# Changing a minibinder against a YafQ family toxin

The target is a type II toxin-antitoxin system YafQ family toxin from Candidatus Peregrinibacteria.

Target sequence: MPAYTLILTKRFRKDIRKLQRSHYYDLRTLQEAIDTLAQGRQLSVQYRDHPLRGNLVGRRECHLAPDWLLVYRKCERTLVLILLRTGSHADVFSE

Starting binder sequence: MSKYERIAEKMLKRMKELGYDPSRVKIYSYRELSEEQKEIVKELEEEGEEVDVVKEFEIDENGEPILPIYVNEEEEEEQ

A model of the two together, with the target as the first chain:
């Protein structure tokens, strides 16, 4: 399977640092989800991966754990996986 | 020289001032992108995003993420 190139936004990096400082989140769970997507595989049904509506068609959301979201875009033609947001529902959707 | 290359040079200089090893900076990953992938980066920049390009999401043996320090924030955004 071709590997996707990862693009991390500045906001995603800030989200990660917030999760890191809390020590409540096992980032290996996030790493596993990202690796699955980067290999072009589907996430298992427990992640409830689904498209989001908004100003950018193609955004998707999955649930890494209760109240832990990953928001991303996957560009299959160019093999790019854009990581947009991660964190609690409140943090991700509060701006 | 492209705008992105000028930005990358400035980021490298800033990281040296902060004492980081420039050989560990993700800036050089941009040079490995295809032209189509570079267009995606340009689109994100036009939306006001700053991005890092990496081959994988890495976590060290302590469970801490291995992320570059983004240093051009002094020019465009505040930390």
């Amino acid at each position: 399977m071709p590997a996707y190139t990862l693009i991390l936004t500045k906001r995603f990096r800030k989200d990660i640092r917030k999760l890191q400082r809390s020590h409540y989140y096992d980032l290996r769970t996030l790493q596993e989800a990202i690796d699955t997507l980067a290999q072009g595989r589907q996430l298992s049904v427990q992640y409830r991966d689904h498209p989001l509506r908004g100003n950018l068609v193609g955004r998707r959301e999955c649930h890494l754990a209760p109240d832990w979201l990953l928001v991303y875009r996957k560009c299959e033609r160019t093999l790019v996986l854009i990581l947009l947001r991660t964190g609690s529902h409140a943090d991700v959707f509060s701006e | 020289m492209s705008k992105y290359e000028r930005i990358a040079e400035k980021m490298l200089k800033r990281m040296k001032e902060l004492g980081y090893d420039p050989s560990r900076v993700k800036i050089y990953s941009y040079r490995e992108l295809s032209e189509e992938q570079k267009e995606i980066v340009k689109e994100l920049e036009e939306e006001g995003e700053e991005v890092d390009v990496v081959k994988e999401f890495e976590i060290d043996e302590n469970g801490e993420p291995i992320l570059p320090i983004y240093v051009n924030e002094e020019e465009e955004e505040e930390q």

All structures and effects were computed rather than measured, with each outcome resting on a structure prediction model's score for the interface.

## 1. E47F + E64Y + Y70W

E47F + E64Y + Y70W was far inferior to the starting design by the score. Binder E64, in a loop, had only grazed target Q20, while E47 in helix 2 and Y70 in strand 3 had no steady contacts. The new design could not be placed confidently on the target, and those sparse contacts do not explain why.

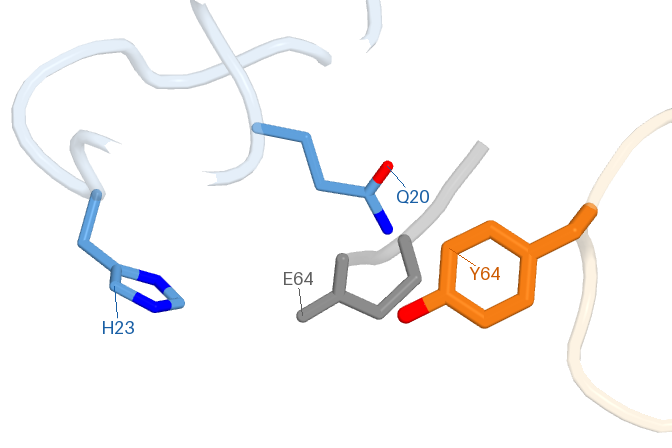
E64Y overlaid on the earlier pose near target Q20 and H23, with the old side chain gray, the new one orange and target residues blue. Throughout, dashed lines are the polar contacts of just the one model drawn; some don't hold up in repeat predictions, and the text doesn't count them.

## 2. L44W

L44W was predicted to be strongly deleterious. From helix 2, the binder's leucine had rested against target strand residues I7 and I82. Tryptophan gave no reliable complex, suggesting that its rigid rings were too large for this hydrophobic patch.

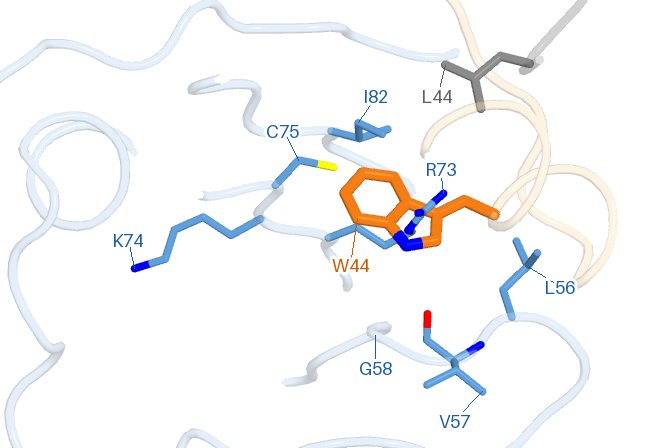
L44W overlaid on the earlier pose, with target residues including R73, C75 and I82.

## 3. Q37N + F57V + I59V

Q37N + F57V + I59V was computed to be highly unfavorable. Binder Q37 in helix 2 had hydrogen-bonded to the backbone of target T78. In a binder loop, F57 had covered target L30, Q31 and I34, while I59 lay against target L27, R28 and Q31. With all three shortened, the binding mode was uncertain. Lost reach is a plausible cause, but no single change can be blamed.

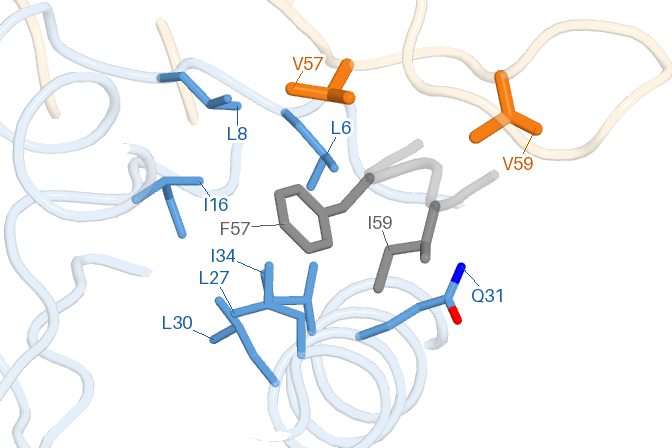
F57V and I59V overlaid on the earlier pose near target L27, L30, Q31 and I34.

## 4. Q37M

By the score, Q37M was inferior to the starting design. Methionine is about as long as glutamine and might still meet target V80, but it lacks the amide that bonded to the target's T78 backbone. That polar group probably mattered, although no dependable structure emerged to confirm it.

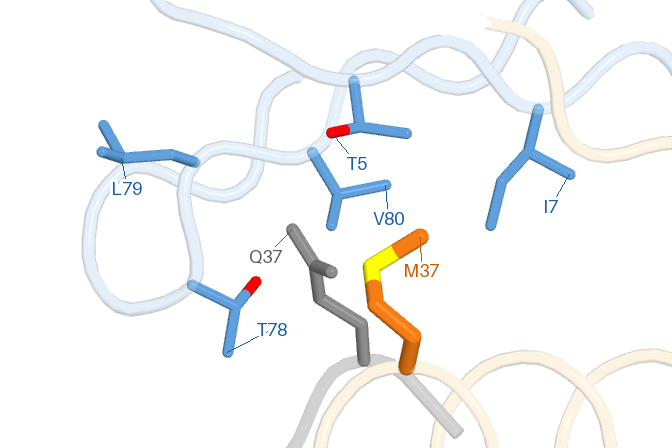
Q37M beside target T5, I7, T78, L79 and V80.

## 5. I59F

The prediction for I59F was deleterious. The binder's isoleucine had fitted against L27, R28 and Q31 on a target helix, whereas phenylalanine left the placement in doubt. An aromatic ring may be too bulky for that surface.

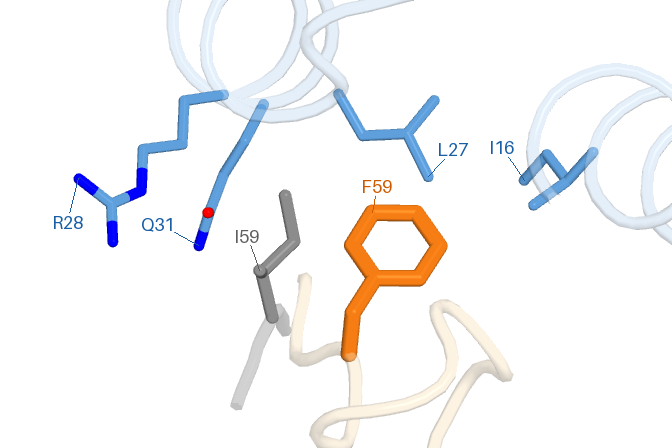
I59F with target I16, L27, R28 and Q31.

## 6. E47D + I59W + E77Q

E47D + I59W + E77Q was computed to be unfavorable, so the starting sequence remained the working design. Of these binder residues, only I59 had steadily touched the target, and the new complex was uncertain. The result fits a poor tolerance for rings at position 59, though the accompanying changes may have contributed.

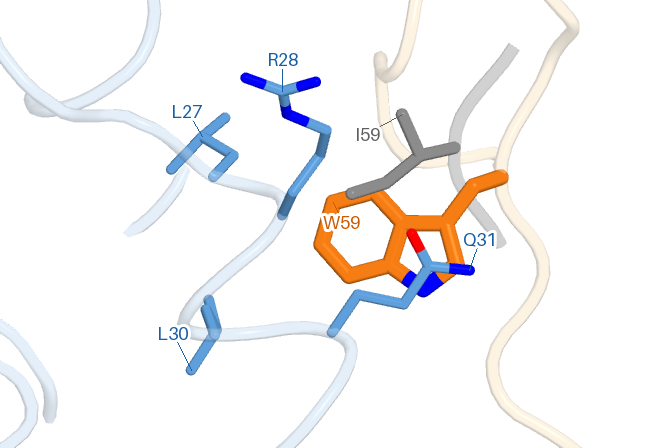
I59W with target L27, R28, L30 and Q31.

## 7. L18E + V51I + D52V

L18E + V51I + D52V was far superior by the score and became the working design. In binder strand 2, V52 gave up aspartate's salt bridge to target R13, but still lay against that arginine and kept the backbone hydrogen bond to target L8. Binder E18 supplied a new salt bridge to R13 from helix 1, where leucine had made no steady contact. Binder I51 retained target I7 and lost T9.

Elsewhere, binder Y20 settled against target R13 and hydrogen-bonded to its backbone, while some contacts lapsed, including binder L44 with target I82. Relocating the negative charge may have let the binder enclose R13 better, but this design did not separate the three changes.

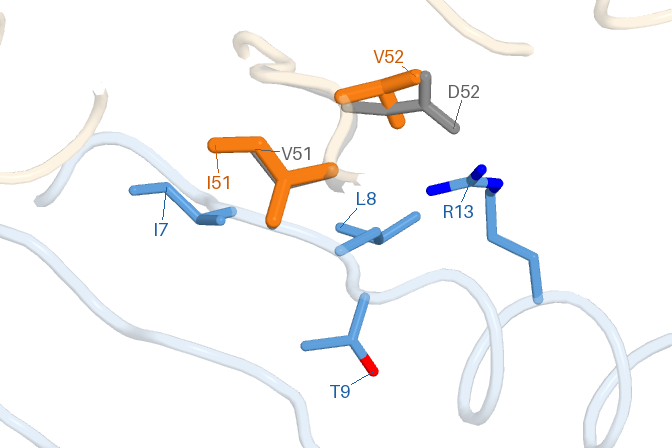
D52V and V51I beside target I7, L8, T9 and R13.

## 8. V52F + P65L + I66Y

Against the new working design, V52F + P65L + I66Y was predicted to be deleterious. Binder F52 kept valine's contacts with target L8 and R13. In the binder loop, position 65 still only brushed target I16 and Q20, and position 66 had no steady partner. However, hydrogen bonds from binder Y20 to target R13 and from binder E64 to target Q20 disappeared, and binder F57 traded target I16 for F12. The larger side chains may have displaced their neighbors.

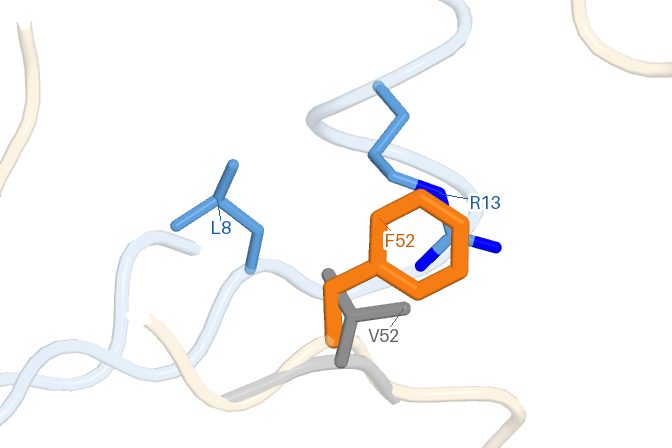
V52F with target L8 and R13.

## 9. E50D

E50D was computed to be favorable and joined the working design. This binder loop position already had a salt bridge to target K10 and backbone hydrogen bonds with K10 and R13. Aspartate preserved them and added a salt bridge to R13, while binder Y70 gained contact with target T5. The shorter side chain apparently held its charge within reach of both basic residues.

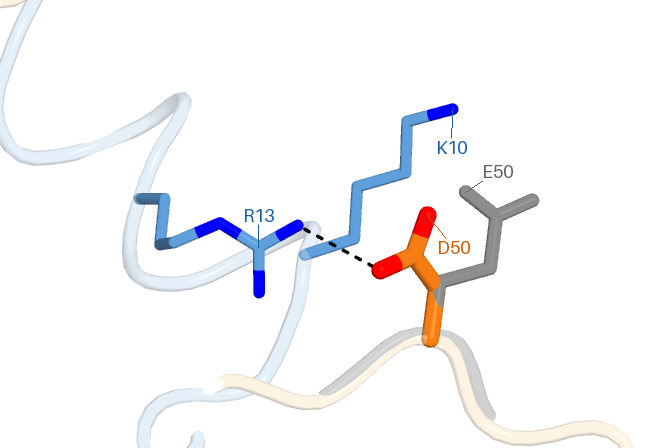
E50D with target K10 and R13.

## 10. E18A + E56W + I59T

E18A + E56W + I59T proved greatly inferior by the score. Alanine removed the binder carboxylate that had paired with target R13, tryptophan added bulk where E56 had skimmed target L6, and threonine put a polar group where I59 had met target L27. Any of these could have contributed, and no trustworthy pose was available to distinguish them.

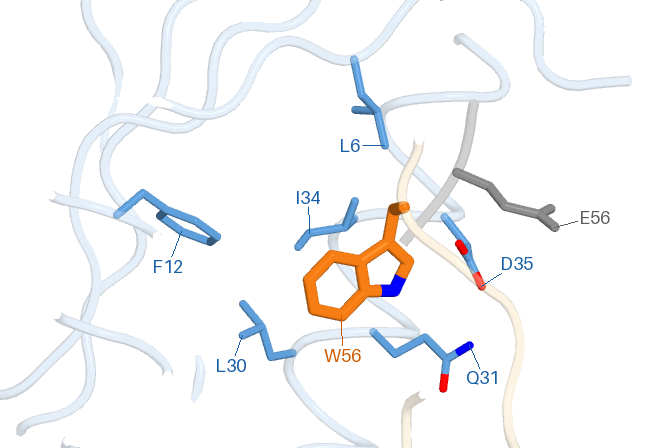
E56W with target L6, F12, L30, Q31, I34 and D35.

## 11. I40L

I40L was predicted to be neutral and was not carried forward. Leucine in binder helix 2 kept isoleucine's contacts with target C75 and V80, and both it and binder Q37 gained packing against target T78. Either aliphatic shape seemed to suit this patch, with the extra contacts bringing no evident gain.

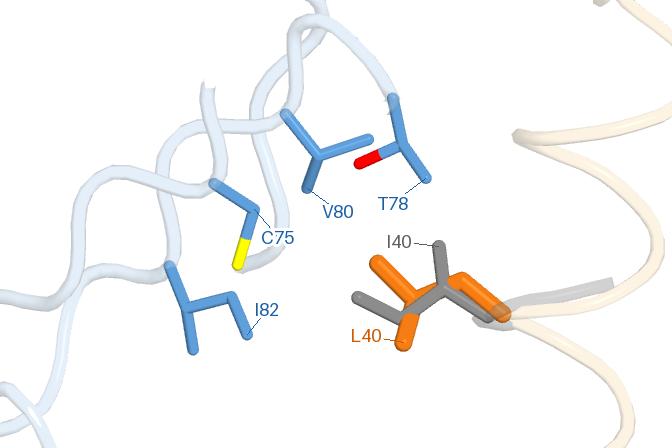
I40L near target C75, T78, V80 and I82.

## 12. Q37V + F57H + G63Y

The computed effect of Q37V + F57H + G63Y was strongly unfavorable. Valine could not reproduce binder Q37's hydrogen bonds to target T5 and the backbone of T78 and L79. Histidine offered a more polar ring where binder F57 had nestled among target I16, L30 and I34. Tyrosine may also have strained the loop where binder G63's backbone bonded to target Q20. With the complex unresolved, these explanations remain tentative.

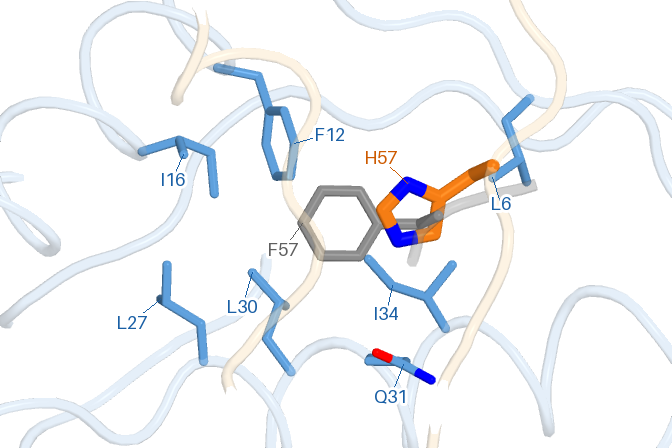
F57H overlaid on the earlier pose, with target residues including I16, L30, Q31 and I34.

## 13. V52D

The reversion V52D was predicted to be severely deleterious. Aspartate regained its salt bridge to target R13 and kept the backbone bond to target L8. Yet binder Y20 lost its packing against target R13 and I16, and binder D50 lost its salt bridge to target K10.

This single change isolated the value of V52 in the working design. With binder E18 and D50 already engaging R13, another carboxylate probably crowded the site with charge. A new salt bridge can cost more than it brings.

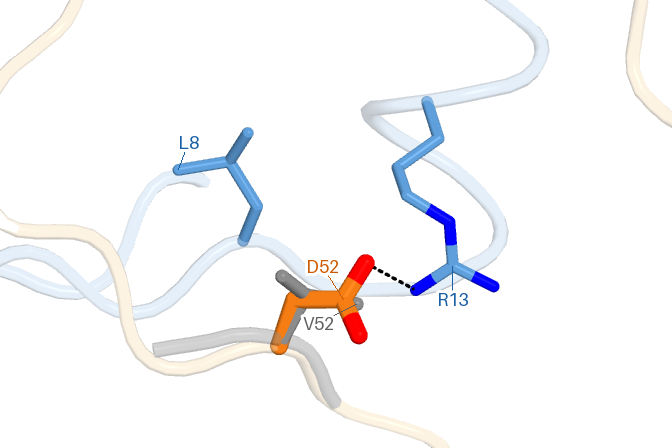
V52D with target L8 and R13.

## 14. E18R + E36D + I59M

The score rated E18R + E36D + I59M far inferior. Reversing the charge at binder position 18 abolished its salt bridge to target R13, and hydrogen bonds from binder G19 and Y20 to target R17 and R13 also vanished. Binder D36 still touched target T78, while M59 lost target R28 and the backbone bond to Q31. Charge repulsion is a plausible cause, though it was not tested alone.

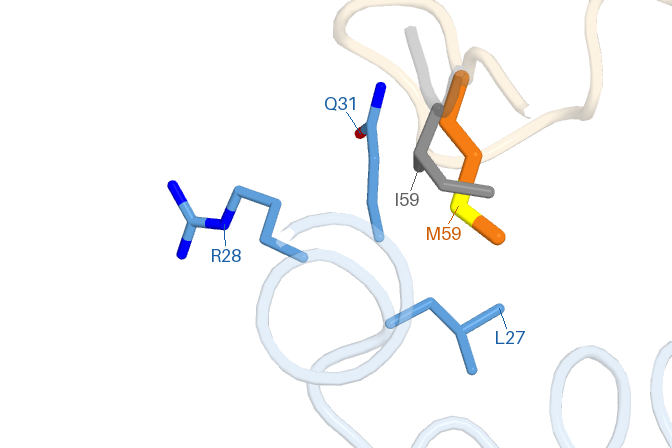
I59M with target L27, R28 and Q31.

## 15. Y4F + I59V + E76L

Y4F + I59V + E76L was comparable by the score, leaving the working design unchanged. Binder positions 4 and 76 had no steady target contact before or after. V59 lost packing against target Q31 but kept its backbone bond there, along with the contacts to L27 and R28. This tolerance suggests that Q37N or F57V drove the loss in design 3, although the background differed.

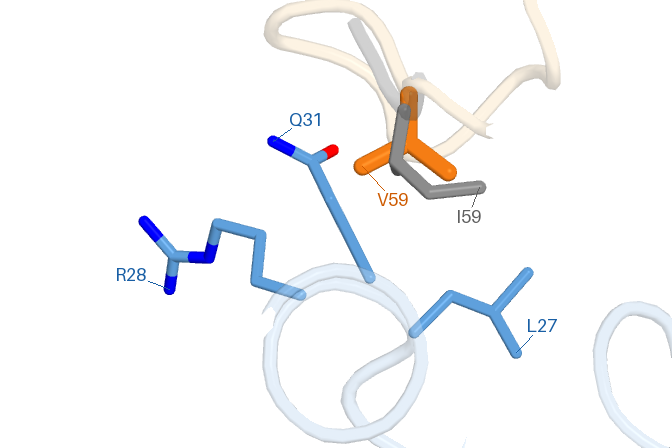
I59V with target L27, R28 and Q31.

## 16. E64A

E64A was computed to be neutral and was not kept. Alanine removed the binder's salt bridge to target R17 and hydrogen bond to target Q20, and binder G63 lost its own bond to Q20. These polar loop contacts may have offered little over contact with water.

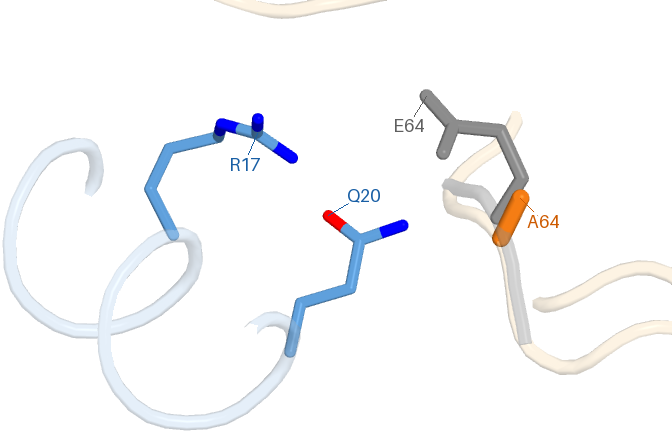
E64A with target R17 and Q20.

## What this target wants from a binder

The best overall was design 9, which carried L18E + E50D + V51I + D52V and was far superior to the start by the score.

Final binder sequence: MSKYERIAEKMLKRMKEEGYDPSRVKIYSYRELSEEQKEIVKELEEEGEDIVVVKEFEIDENGEPILPIYVNEEEEEEQ

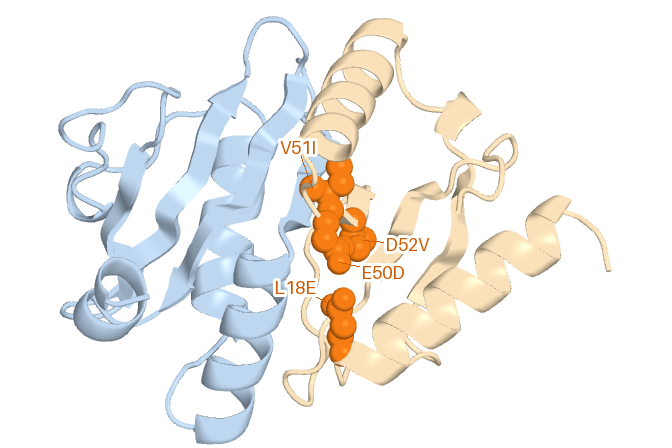
The final complex, with the target pale blue, the binder pale orange and side chains that differ from the start as orange spheres.

The predictions favor a binder strand that pairs with the backbone of target L6 and L8 through V54 and V52. Around target R13, they favor a small nonpolar residue at binder position 52 and a short acid at 50 that also reaches target K10. Binder E18 and Y20 complete that site, though neither was tested alone.

Elsewhere on the binder, they favor glutamine's amide at 37, medium aliphatic side chains at 40 and 44, isoleucine or valine at 59, and probably phenylalanine at 57. The acid at 64 appears dispensable. They argue against aspartate at 52, tryptophan at 44, methionine at 37 and aromatic rings at 59, and, less certainly, against a ring at 52 or removing the negative charge at 18.